# Designing a minibinder for a Flavobacterium tetratricopeptide repeat protein

Target sequence: MFISFPVIEKSQNLTKNFNISNVEIFNNIAYNYEQLGNYNEAIFLLEKIVKKDPNRVVAWLNLADAQWGNDENKEAKVSYQKYISLMKSQNKDIKKIPQRVYERNK

Starting binder sequence: MTPLEKRLLTLMKEMTRLVKQLLRTKRRLAAGADPPAEARARIRELYRQLGVVAAQIKEVIKKML

Folding the sequences together gives this model.
């Protein structure tokens, strides 16, 4: 059984209600949707998350993975590139970048 | 934390717990570690439980919109 969200126009209010604490909750929900193959639901949440918090490194990785799983490969590559850029600009350990990021970004 | 945010956190934790169990059961089935009929029955039950939690999450998110 697939669970889907309402049409796009109602989703705009969700971005307004984001804060630090609930952004982590939404990110984890989106990750769980992605693990279930519910890619549209994951992308819906993750697009709101990165709009509100564009420097949230893990959200860009999760967005890219969901886009890749949904066959949105061009969009996924853009999101992977953003993830890499943020890993570097925030001085994160680039050895922790998953192999799939490089494989899929080719 | 608001009551809606607290409920969303509780539901998210339950979803995470169920997803972890689902992925473990799928990995064990693929590896031949568990009897296939029992593993498939467990997977069906996990999807049923995930459907309930996902619907509850959807309703909470609707209230936050």
């Amino acid at each position: 059984m697939f669970i889907s969200f309402p049409v796009i126009e109602k989703s705009q209010n969700l971005t307004k209600n984001f804060n630090i604490s609930n952004v982590e909750i939404f990110n984890n929900i989106a990750y769980n949707y992605e693990q279930l193959g519910n890619y549209n639901e994951a992308i819906f949440l993750l697009e709101k998350i990165v709009k509100k918090d564009p420097n949230r490194v893990v959200a860009w990785l999760n967005l890219a993975d969901a886009q890749w799983g949904n066959d949105e490969n061009k969009e996924a590559k853009v999101s992977y590139q953003k993830y890499i850029s943020l890993m570097k600009s925030q001085n994160k350990d680039i050895k922790k970048i998953p192999q799939r990021v490089y494989e899929r970004n080719k | 934390m608001t009551p809606l945010e607290k409920r969303l956190l509780t539901l998210m934790k339950e979803m995470t717990r169920l997803v972890k169990q689902l992925l473990r059961t799928k990995r064990r089935l693929a590896a031949g570690a568990d009897p296939p009929a029992e593993a498939r029955a467990r997977i069906r039950e996990l999807y049923r439980q995930l459907g309930v939690v996902a619907a509850q999450i959807k309703e909470v998110i609707k209230k936050m919109l």

The target is a tetratricopeptide repeat protein from Flavobacterium, possibly just one domain of it. The site combines a loop near its N-terminus with a helical surface, where hydrophobic Ile25, Phe26, Ile29, Tyr33 and Leu36 lie among several asparagines. The 65-residue binder meets it with two helices and its C-terminal tip.

Nothing here is measured: all structures and effects on binding are computed. Each variant is made from, and compared with, the current lead, which at first is the starting binder. All mutations are in the binder.

## Variant 1

Is the Leu65→Gln variant predicted to strengthen or weaken binding to the target?

It is predicted to weaken binding greatly. Leu65, the binder's last residue, rests against target Asn13 and Leu14, whereas the glutamine variant has no reliable bound structure. A polar amide is probably a poor partner for the target's leucine.

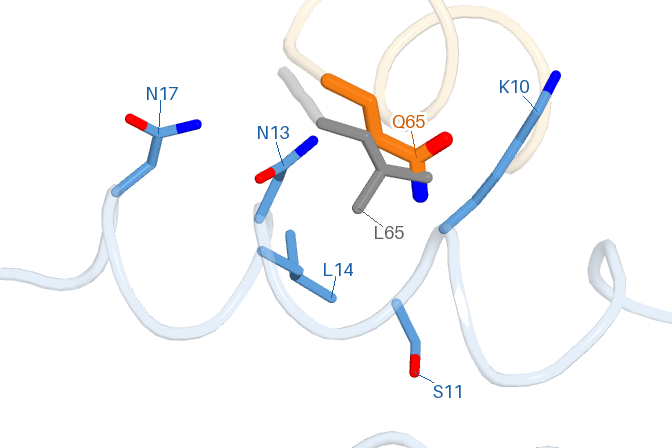
Leu65→Gln is overlaid near target Asn13, Leu14 and Asn17, with the old side chain gray, the new one orange and target residues blue. The close-ups each come from a single predicted structure, whose polar contacts are dashed; only those that persist from model to model count as bonds in the text.

## Variant 2

Does Met15→His hurt or help predicted binding?

It hurts badly. Met15, in the first helix, lies against target Asn32 and Tyr33. With histidine, the binder cannot be placed with confidence, suggesting that a rigid, polar ring cannot fill this space as flexible methionine does.

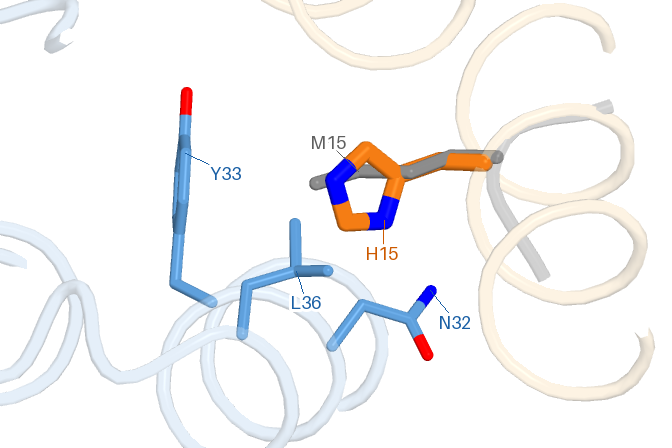
Met15→His is overlaid beside target Asn32, Tyr33 and Leu36.

## Variant 3

Does Tyr47→His disrupt the binder's modelled association with the target?

No, predicted association improves. Tyr47, in the second helix, only grazes target Leu36, while histidine meets Phe2 in the target's N-terminal loop. The smaller ring may fit more readily against this aromatic partner. This variant becomes the current lead.

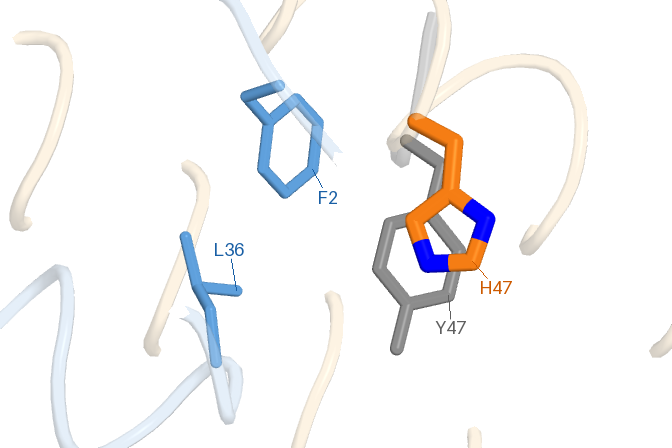
Tyr47→His is shown with target Phe2 and Leu36.

## Variant 4

Does a variant with Leu8→Met, Met12→Lys, Ile57→Val and Lys62→Ile gain or lose predicted affinity?

Neither; predicted affinity is roughly conserved. In the first helix, Met8 keeps target Ile29 but gives up Ile25 and Phe26. Lys12 retains methionine's contacts with target Ile25, Asn28 and Ile29, plausibly through its hydrocarbon stem.

In the second helix, Val57 adds target Tyr33 to Ile29, and Ile62 meets target Phe5 and Pro6, where lysine only brushed Pro6. Binder Ala54 gains a backbone hydrogen bond to target Tyr33, while binder Ile61 loses target Phe26. Gains and losses may cancel, and the mutations are not kept.

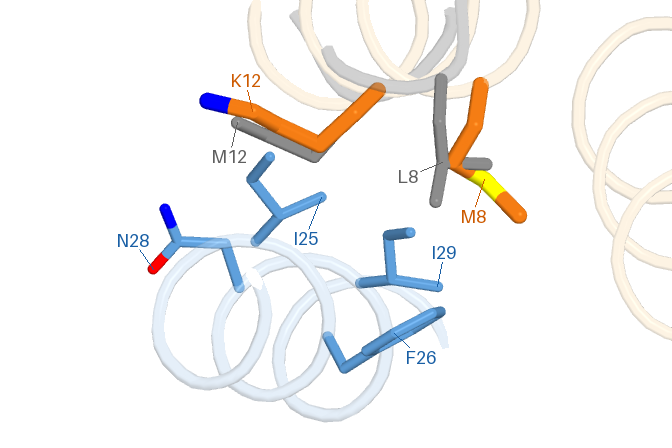
Met12→Lys and Leu8→Met are shown with target Ile25, Phe26, Asn28 and Ile29.

## Variant 5

Is the Val19→Ala variant expected to be a poorer binder than the current lead?

Yes, it is predicted to be far poorer. Val19, in the first helix, sits against target Asn32 and Leu36, and the alanine variant yields no dependable complex. A lone methyl group probably leaves this spot underfilled.

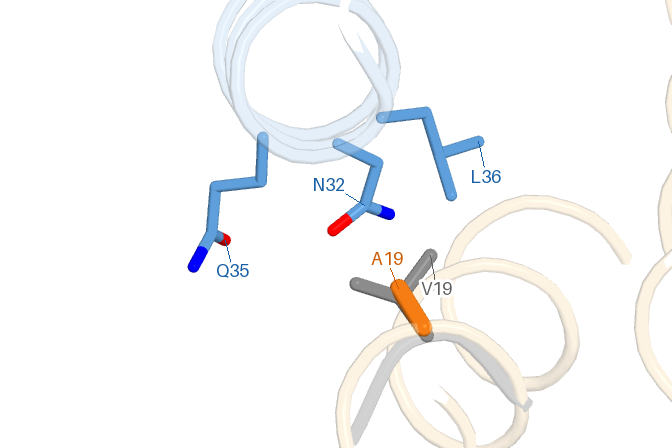
Val19→Ala is overlaid beside target Asn32, Gln35 and Leu36.

## Variant 6

With His47 now in place, how does Leu65→Gln affect the computed favourability of binding?

It falls steeply. Glutamine keeps target Asn13 but loses Leu14. The binder also shifts, separating its Leu50 from target Leu36 and its Ile57 from target Ile29. As in variant 1, the hydrophobic tip seems to help seat the second helix.

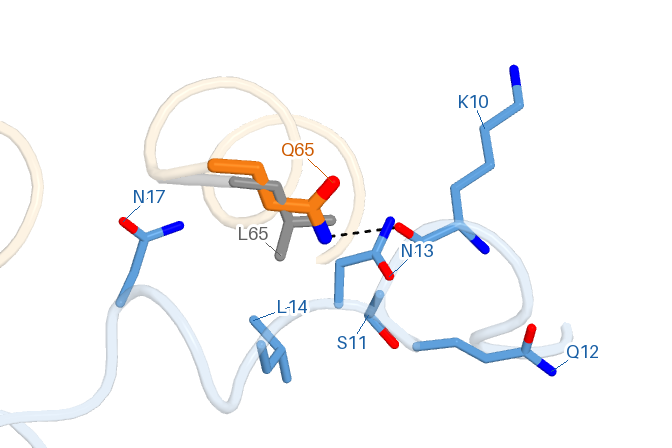
Leu65→Gln is overlaid near target Asn13, Leu14 and Asn17.

## Variant 7

Are Gly51→Val, Ala55→Trp, Lys58→His and Met64→His together predicted to strengthen or weaken binding?

They are predicted to strengthen it. All four lie in the second helix, where Gly51 and Ala55 scarcely reach target Ile3. Val51 now contacts target Phe2, Ser4 and Phe5. Trp55 lies against target Phe2, Phe5 and Pro6 and hydrogen-bonds to the backbone of Ser4. His58 keeps lysine's contact with target Pro6, while His64 gives up methionine's contact with target Phe26 and its backbone hydrogen bond to Asn17.

The binder shifts, bringing its His47, Leu50 and Ala54 onto target Phe5 and taking its Leu65 off target Leu14. Fuller coverage of the loop's hydrophobic rings is a likely source of the gain, though no single mutation can be credited. This variant becomes the current lead.

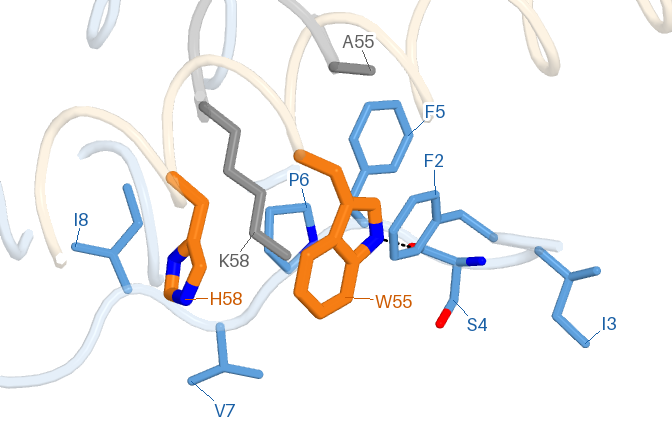
Lys58→His and Ala55→Trp are shown with the target loop from Phe2 to Ile8.

## Variant 8

Does combining Glu5→Asp, Val19→Asn, His47→Asp and His58→Tyr hurt or help predicted binding?

It hurts severely. In the current lead, Glu5 hydrogen-bonds to target Asn19 and Asn22, Val19 meets target Asn32 and Leu36, and the two histidines touch target Phe5 and Pro6. The variant has no credible bound arrangement. Shortening the hydrogen-bonding side chain and putting polar groups beside hydrophobic partners could both contribute.

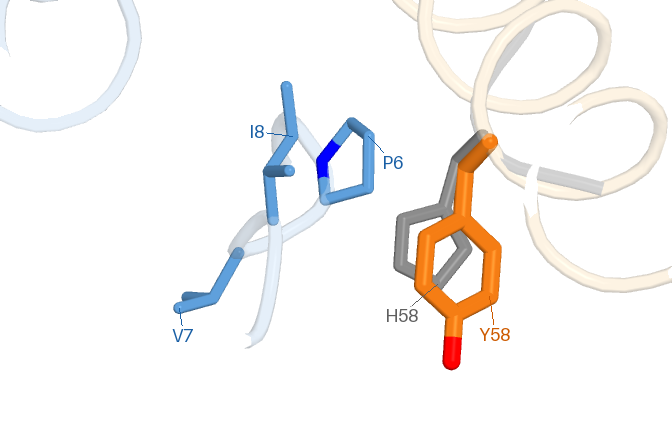
His58→Tyr is overlaid beside target Pro6, Val7 and Ile8.

## Variant 9

Does Met12→Gln disrupt the modelled association?

No, predicted association is essentially unaffected. Glutamine touches the same target residues as methionine: Ile25, Asn28 and Ile29. Together with the lysine in variant 4, this suggests that a long, flexible side chain suffices here, even with a polar end. The current lead keeps Met12.

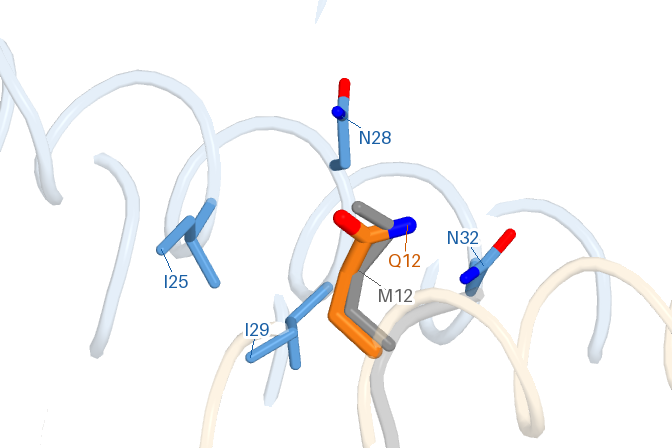
Met12→Gln is shown with target Ile25, Asn28, Ile29 and Asn32.

## Variant 10

Does the Leu22→Ile variant gain or lose predicted affinity?

It loses a great deal of predicted affinity. Leu22, in the first helix, makes only glancing contact with target Leu36, and isoleucine makes no lasting contact. That small local difference does not explain the result.

Farther away, binder His47, Val51 and Ala54 lose target Phe5, Ser4 and Pro6 respectively, although binder His58 gains target Ile8. Branching close to the backbone may disturb how the binder's helices fit together.

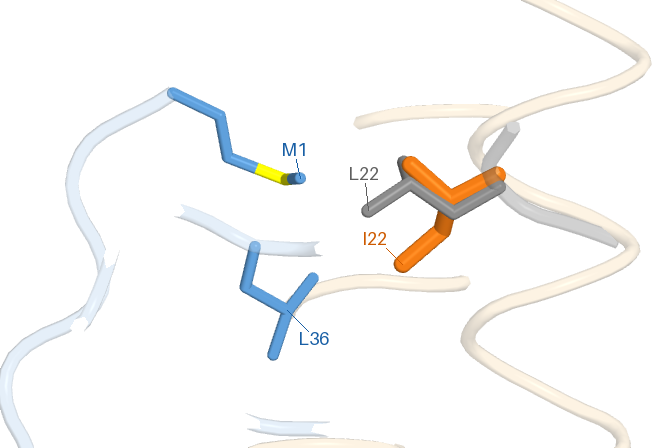
Leu22→Ile is shown with target Met1 and Leu36.

## Variant 11

Is a variant with Leu9→Lys, Val51→Ile, Trp55→Gln and Leu65→Ala expected to be a poorer binder?

Yes, it is predicted to be poorer. Lys9 preserves the first helix's contact with target Ile25, but Ile51 and Gln55 no longer hold the target's N-terminal loop. Leu65 in the current lead touches target Phe26 and makes a backbone hydrogen bond to Asn17; alanine does neither.

Binder Glu5 also trades target Asn19 for Ser21. Losing contacts at both the loop and the tip probably outweighs the few new ones.

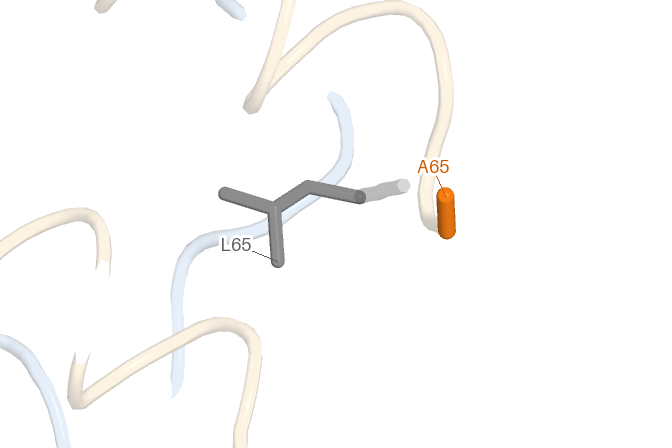
Leu65→Ala is overlaid with no target residue near enough to be drawn.

## Variant 12

How do Met12→Gln, Ala54→Ile, Trp55→Ala and His58→Lys together affect the computed favourability of binding?

It stays about the same. Gln12 again keeps methionine's partners. As the binder shifts, Ile54 retains target Tyr33 but loses Phe5 and Pro6, Ala55 lets go of the loop, and Lys58 leaves target Pro6 to skim Tyr33 and Glu41.

The contacts do not explain why these losses cost so little, but Trp55 is evidently dispensable in this combination. The current lead is retained.

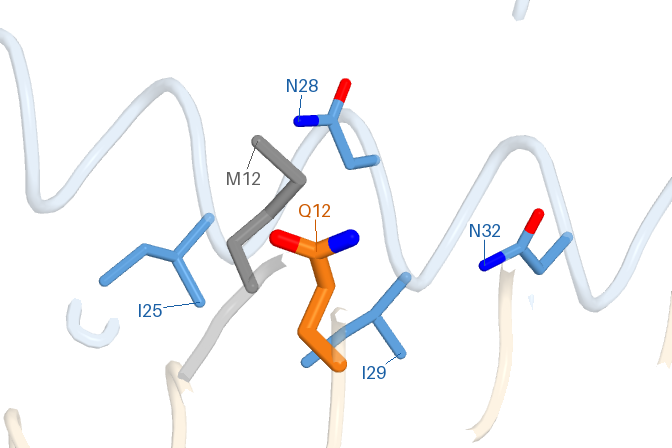
Met12→Gln is shown beside target Ile25, Asn28, Ile29 and Asn32.

## Variant 13

Are Glu5→Ser, Val19→Ala, Leu50→Phe and Leu65→Phe together predicted to strengthen or weaken binding?

They are predicted to weaken it greatly. Ser5 loses the hydrogen bonds to target Asn19 and Asn22, and Ala19 keeps target Leu36 but not Asn32. Phe50 stays on target Leu36 while exchanging Phe5 for Ile3 and Tyr33. Phe65 touches only target Asn17, leaving Phe26.

The binder moves, and its His47 and Val51 also leave target Phe5. Val19→Ala is harmful alone in an earlier lead, so it may explain part of the decline.

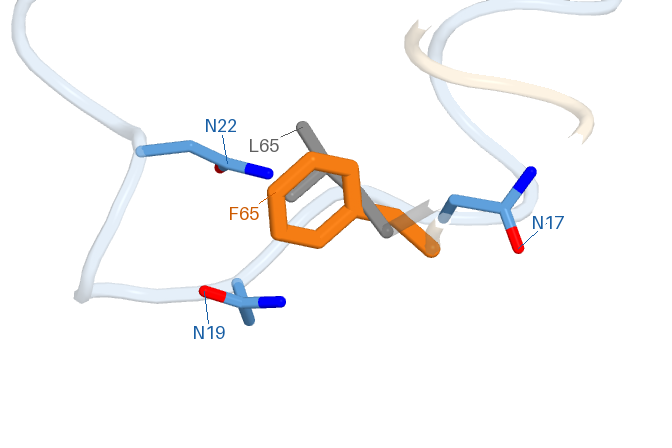
Leu65→Phe is overlaid near target Asn17, Asn19 and Asn22.

## Variant 14

Does Met15→Phe hurt or help predicted binding?

It hurts badly. Methionine fits against target Asn32 and Tyr33, but phenylalanine leaves the binder's placement uncertain. Since polar histidine and nonpolar phenylalanine both fare poorly, shape and flexibility appear to matter beyond hydrophobicity.

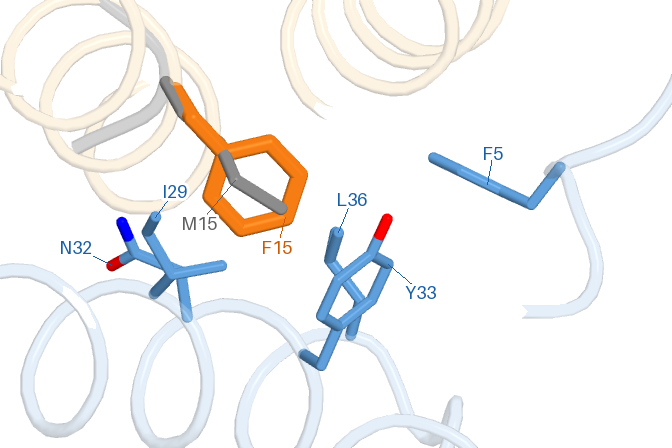
Met15→Phe is overlaid among target Phe5, Ile29, Asn32, Tyr33 and Leu36.

## Variant 15

Do Met15→Leu, Val51→Pro, His58→Tyr and Leu65→Asn together disrupt the modelled association?

Yes, predicted association is severely disrupted. The original residues contact target Asn32 and Tyr33, the N-terminal loop, and Phe26; no trustworthy complex emerges once they are replaced. Proline may distort the second helix, branched leucine may fit poorly at position 15, and asparagine makes the tip polar. Their separate effects are unknown.

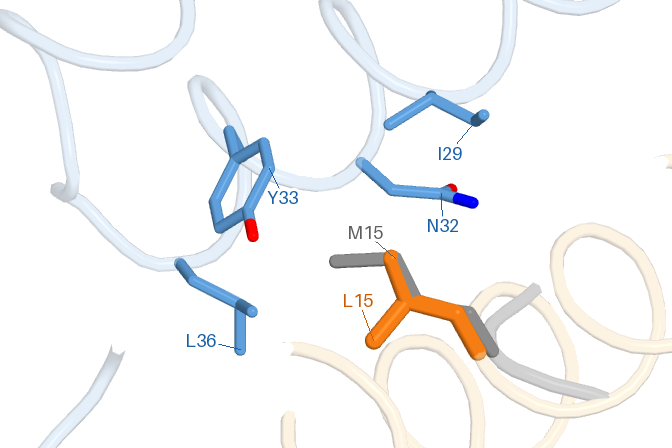
Met15→Leu is overlaid among target Ile29, Asn32, Tyr33 and Leu36.

## Variant 16

Does a variant with Glu5→Val, Met12→Thr, Met15→Phe and Val19→Leu gain or lose predicted affinity?

Its predicted affinity drops sharply. These first-helix positions normally track the target from Asn19 to Leu36, and the variant finds no convincing binding mode. Valine cannot make glutamate's side-chain hydrogen bonds, and threonine has less reach than methionine. Met15→Phe is very damaging alone, however, so little can be concluded about the other three.

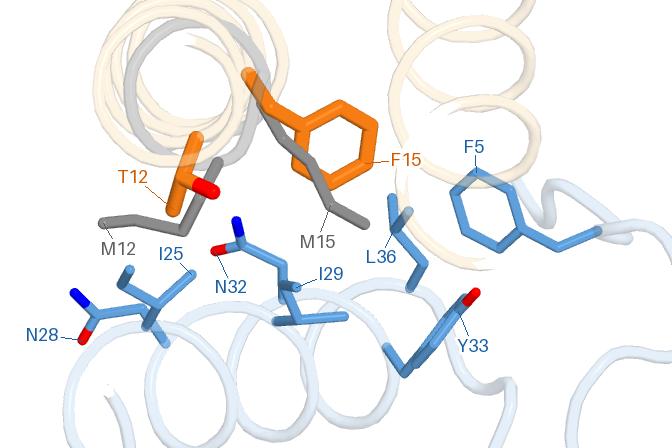
Met15→Phe and Met12→Thr are shown with target Ile25, Asn28, Ile29, Asn32 and Tyr33.

## Variant 17

Is the Glu5→Arg variant expected to be a poorer binder than the current lead?

Yes, predicted binding is weaker. Glutamate hydrogen-bonds to target Asn19 and Asn22, whereas arginine bonds to the backbone of target Ser21. Arginine's side chain donates hydrogen bonds rather than accepting them, which may suit the asparagine pair less well. Several distant contacts also rearrange, including the loss of binder His47 on target Phe5.

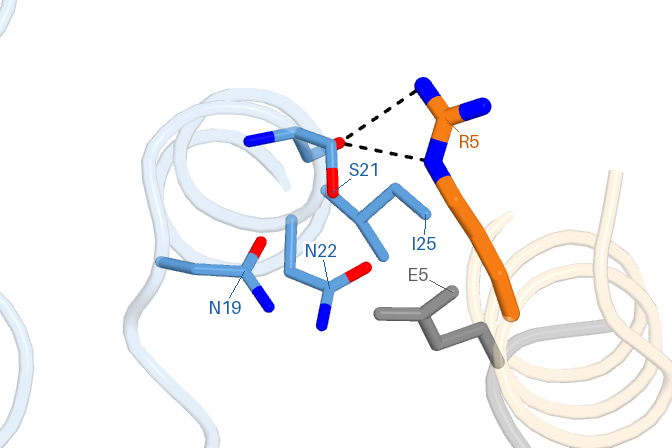
Glu5→Arg is shown with target Asn19, Ser21, Asn22 and Ile25.

## Variant 18

How do Leu50→Ile, Trp55→Ala, His58→Lys and Glu59→Ala together affect the computed favourability of binding?

It falls a long way. Leu50 normally bridges target Phe5 and Leu36, Trp55 and His58 contact the loop, and Glu59 has no stable target partner. The variant cannot be positioned reliably.

Variant 12 tolerates the same mutations at 55 and 58, so suspicion falls on Leu50→Ile, Glu59→Ala or the absence of that variant's other mutations.

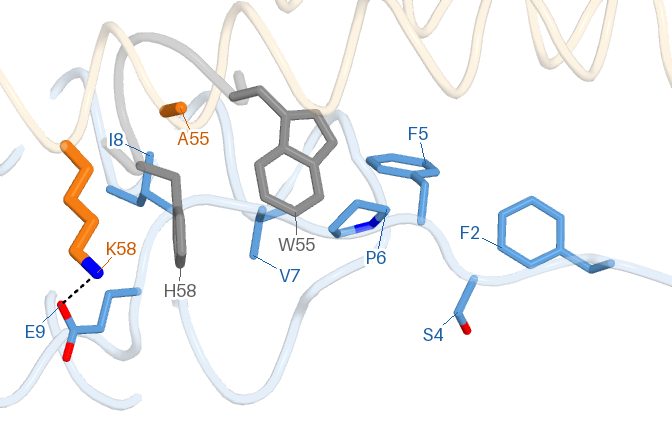
His58→Lys and Trp55→Ala are shown with target Phe2, Ser4, Phe5 and Pro6.

## Variant 19

Is the Ala54→Phe variant predicted to strengthen or weaken binding?

It is predicted to weaken binding greatly. Phenylalanine keeps alanine's contacts with target Phe5, Pro6 and Tyr33 and adds Leu36, but the binder is displaced. Its Glu5, Leu50 and Val51 lose target Asn19, Leu36 and Ser4 respectively, while its C-terminal end reaches target Phe18.

The ring probably acts as a wedge in a tight space. The smaller isoleucine is tolerated here in variant 12, though alongside other mutations.

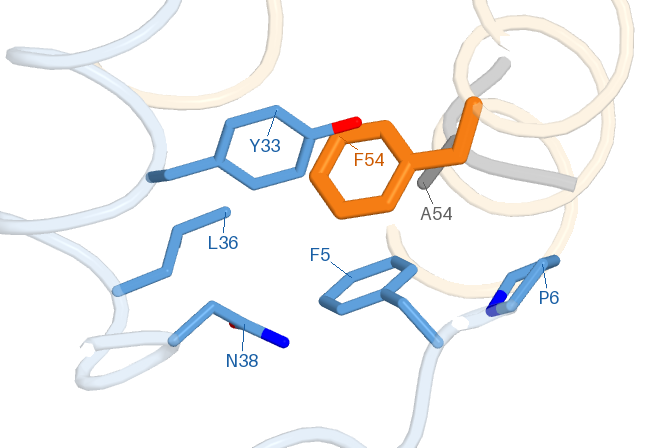
Ala54→Phe is shown with target Phe5, Pro6, Tyr33 and Leu36.

## What this target wants from a binder

The best design is variant 7, carrying Tyr47→His, Gly51→Val, Ala55→Trp, Lys58→His and Met64→His. It is predicted to bind far better than the starting binder, with a confidently modelled interface.

Final binder sequence: MTPLEKRLLTLMKEMTRLVKQLLRTKRRLAAGADPPAEARARIRELHRQLVVVAWQIHEVIKKHL

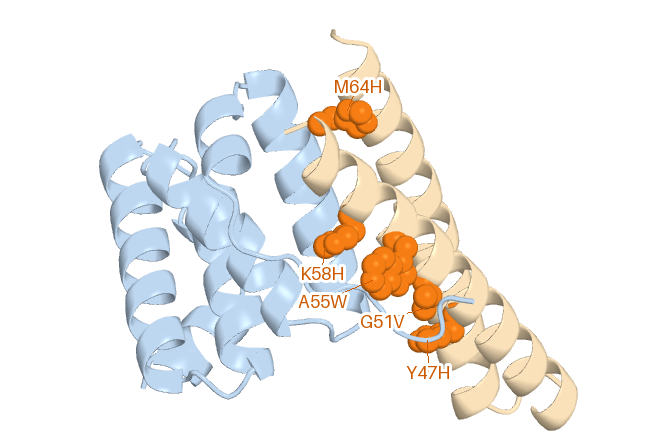
The final complex shows the target in pale blue, the binder in pale orange and the side chains that differ from the start as orange spheres.

On the binder's first helix, the predictions favor a hydrogen-bond acceptor with glutamate's reach at position 5, facing target Asn19 and Asn22. They favor flexible methionine at 15, against target Asn32 and Tyr33, and valine's bulk at 19, against target Leu36. Position 12 accepts a long polar side chain, while Leu22 is best retained despite its marginal contact.

On the second helix, they favor covering the target's Phe2, Phe5 and Pro6 with His47, Leu50, Val51, Trp55 and His58, arranged around a small Ala54. Support is mostly for this group as a whole, since only His47 shows a benefit on its own and Trp55 can be lost in one combination. At the tip, hydrophobic Leu65 is preferred, ending up against target Phe26.

The predictions argue against rings at 15 and 54, alanine at 19, isoleucine at 22, arginine at 5 and glutamine at 65. Extra local contact is worth little when it pushes the rest of the binder out of place.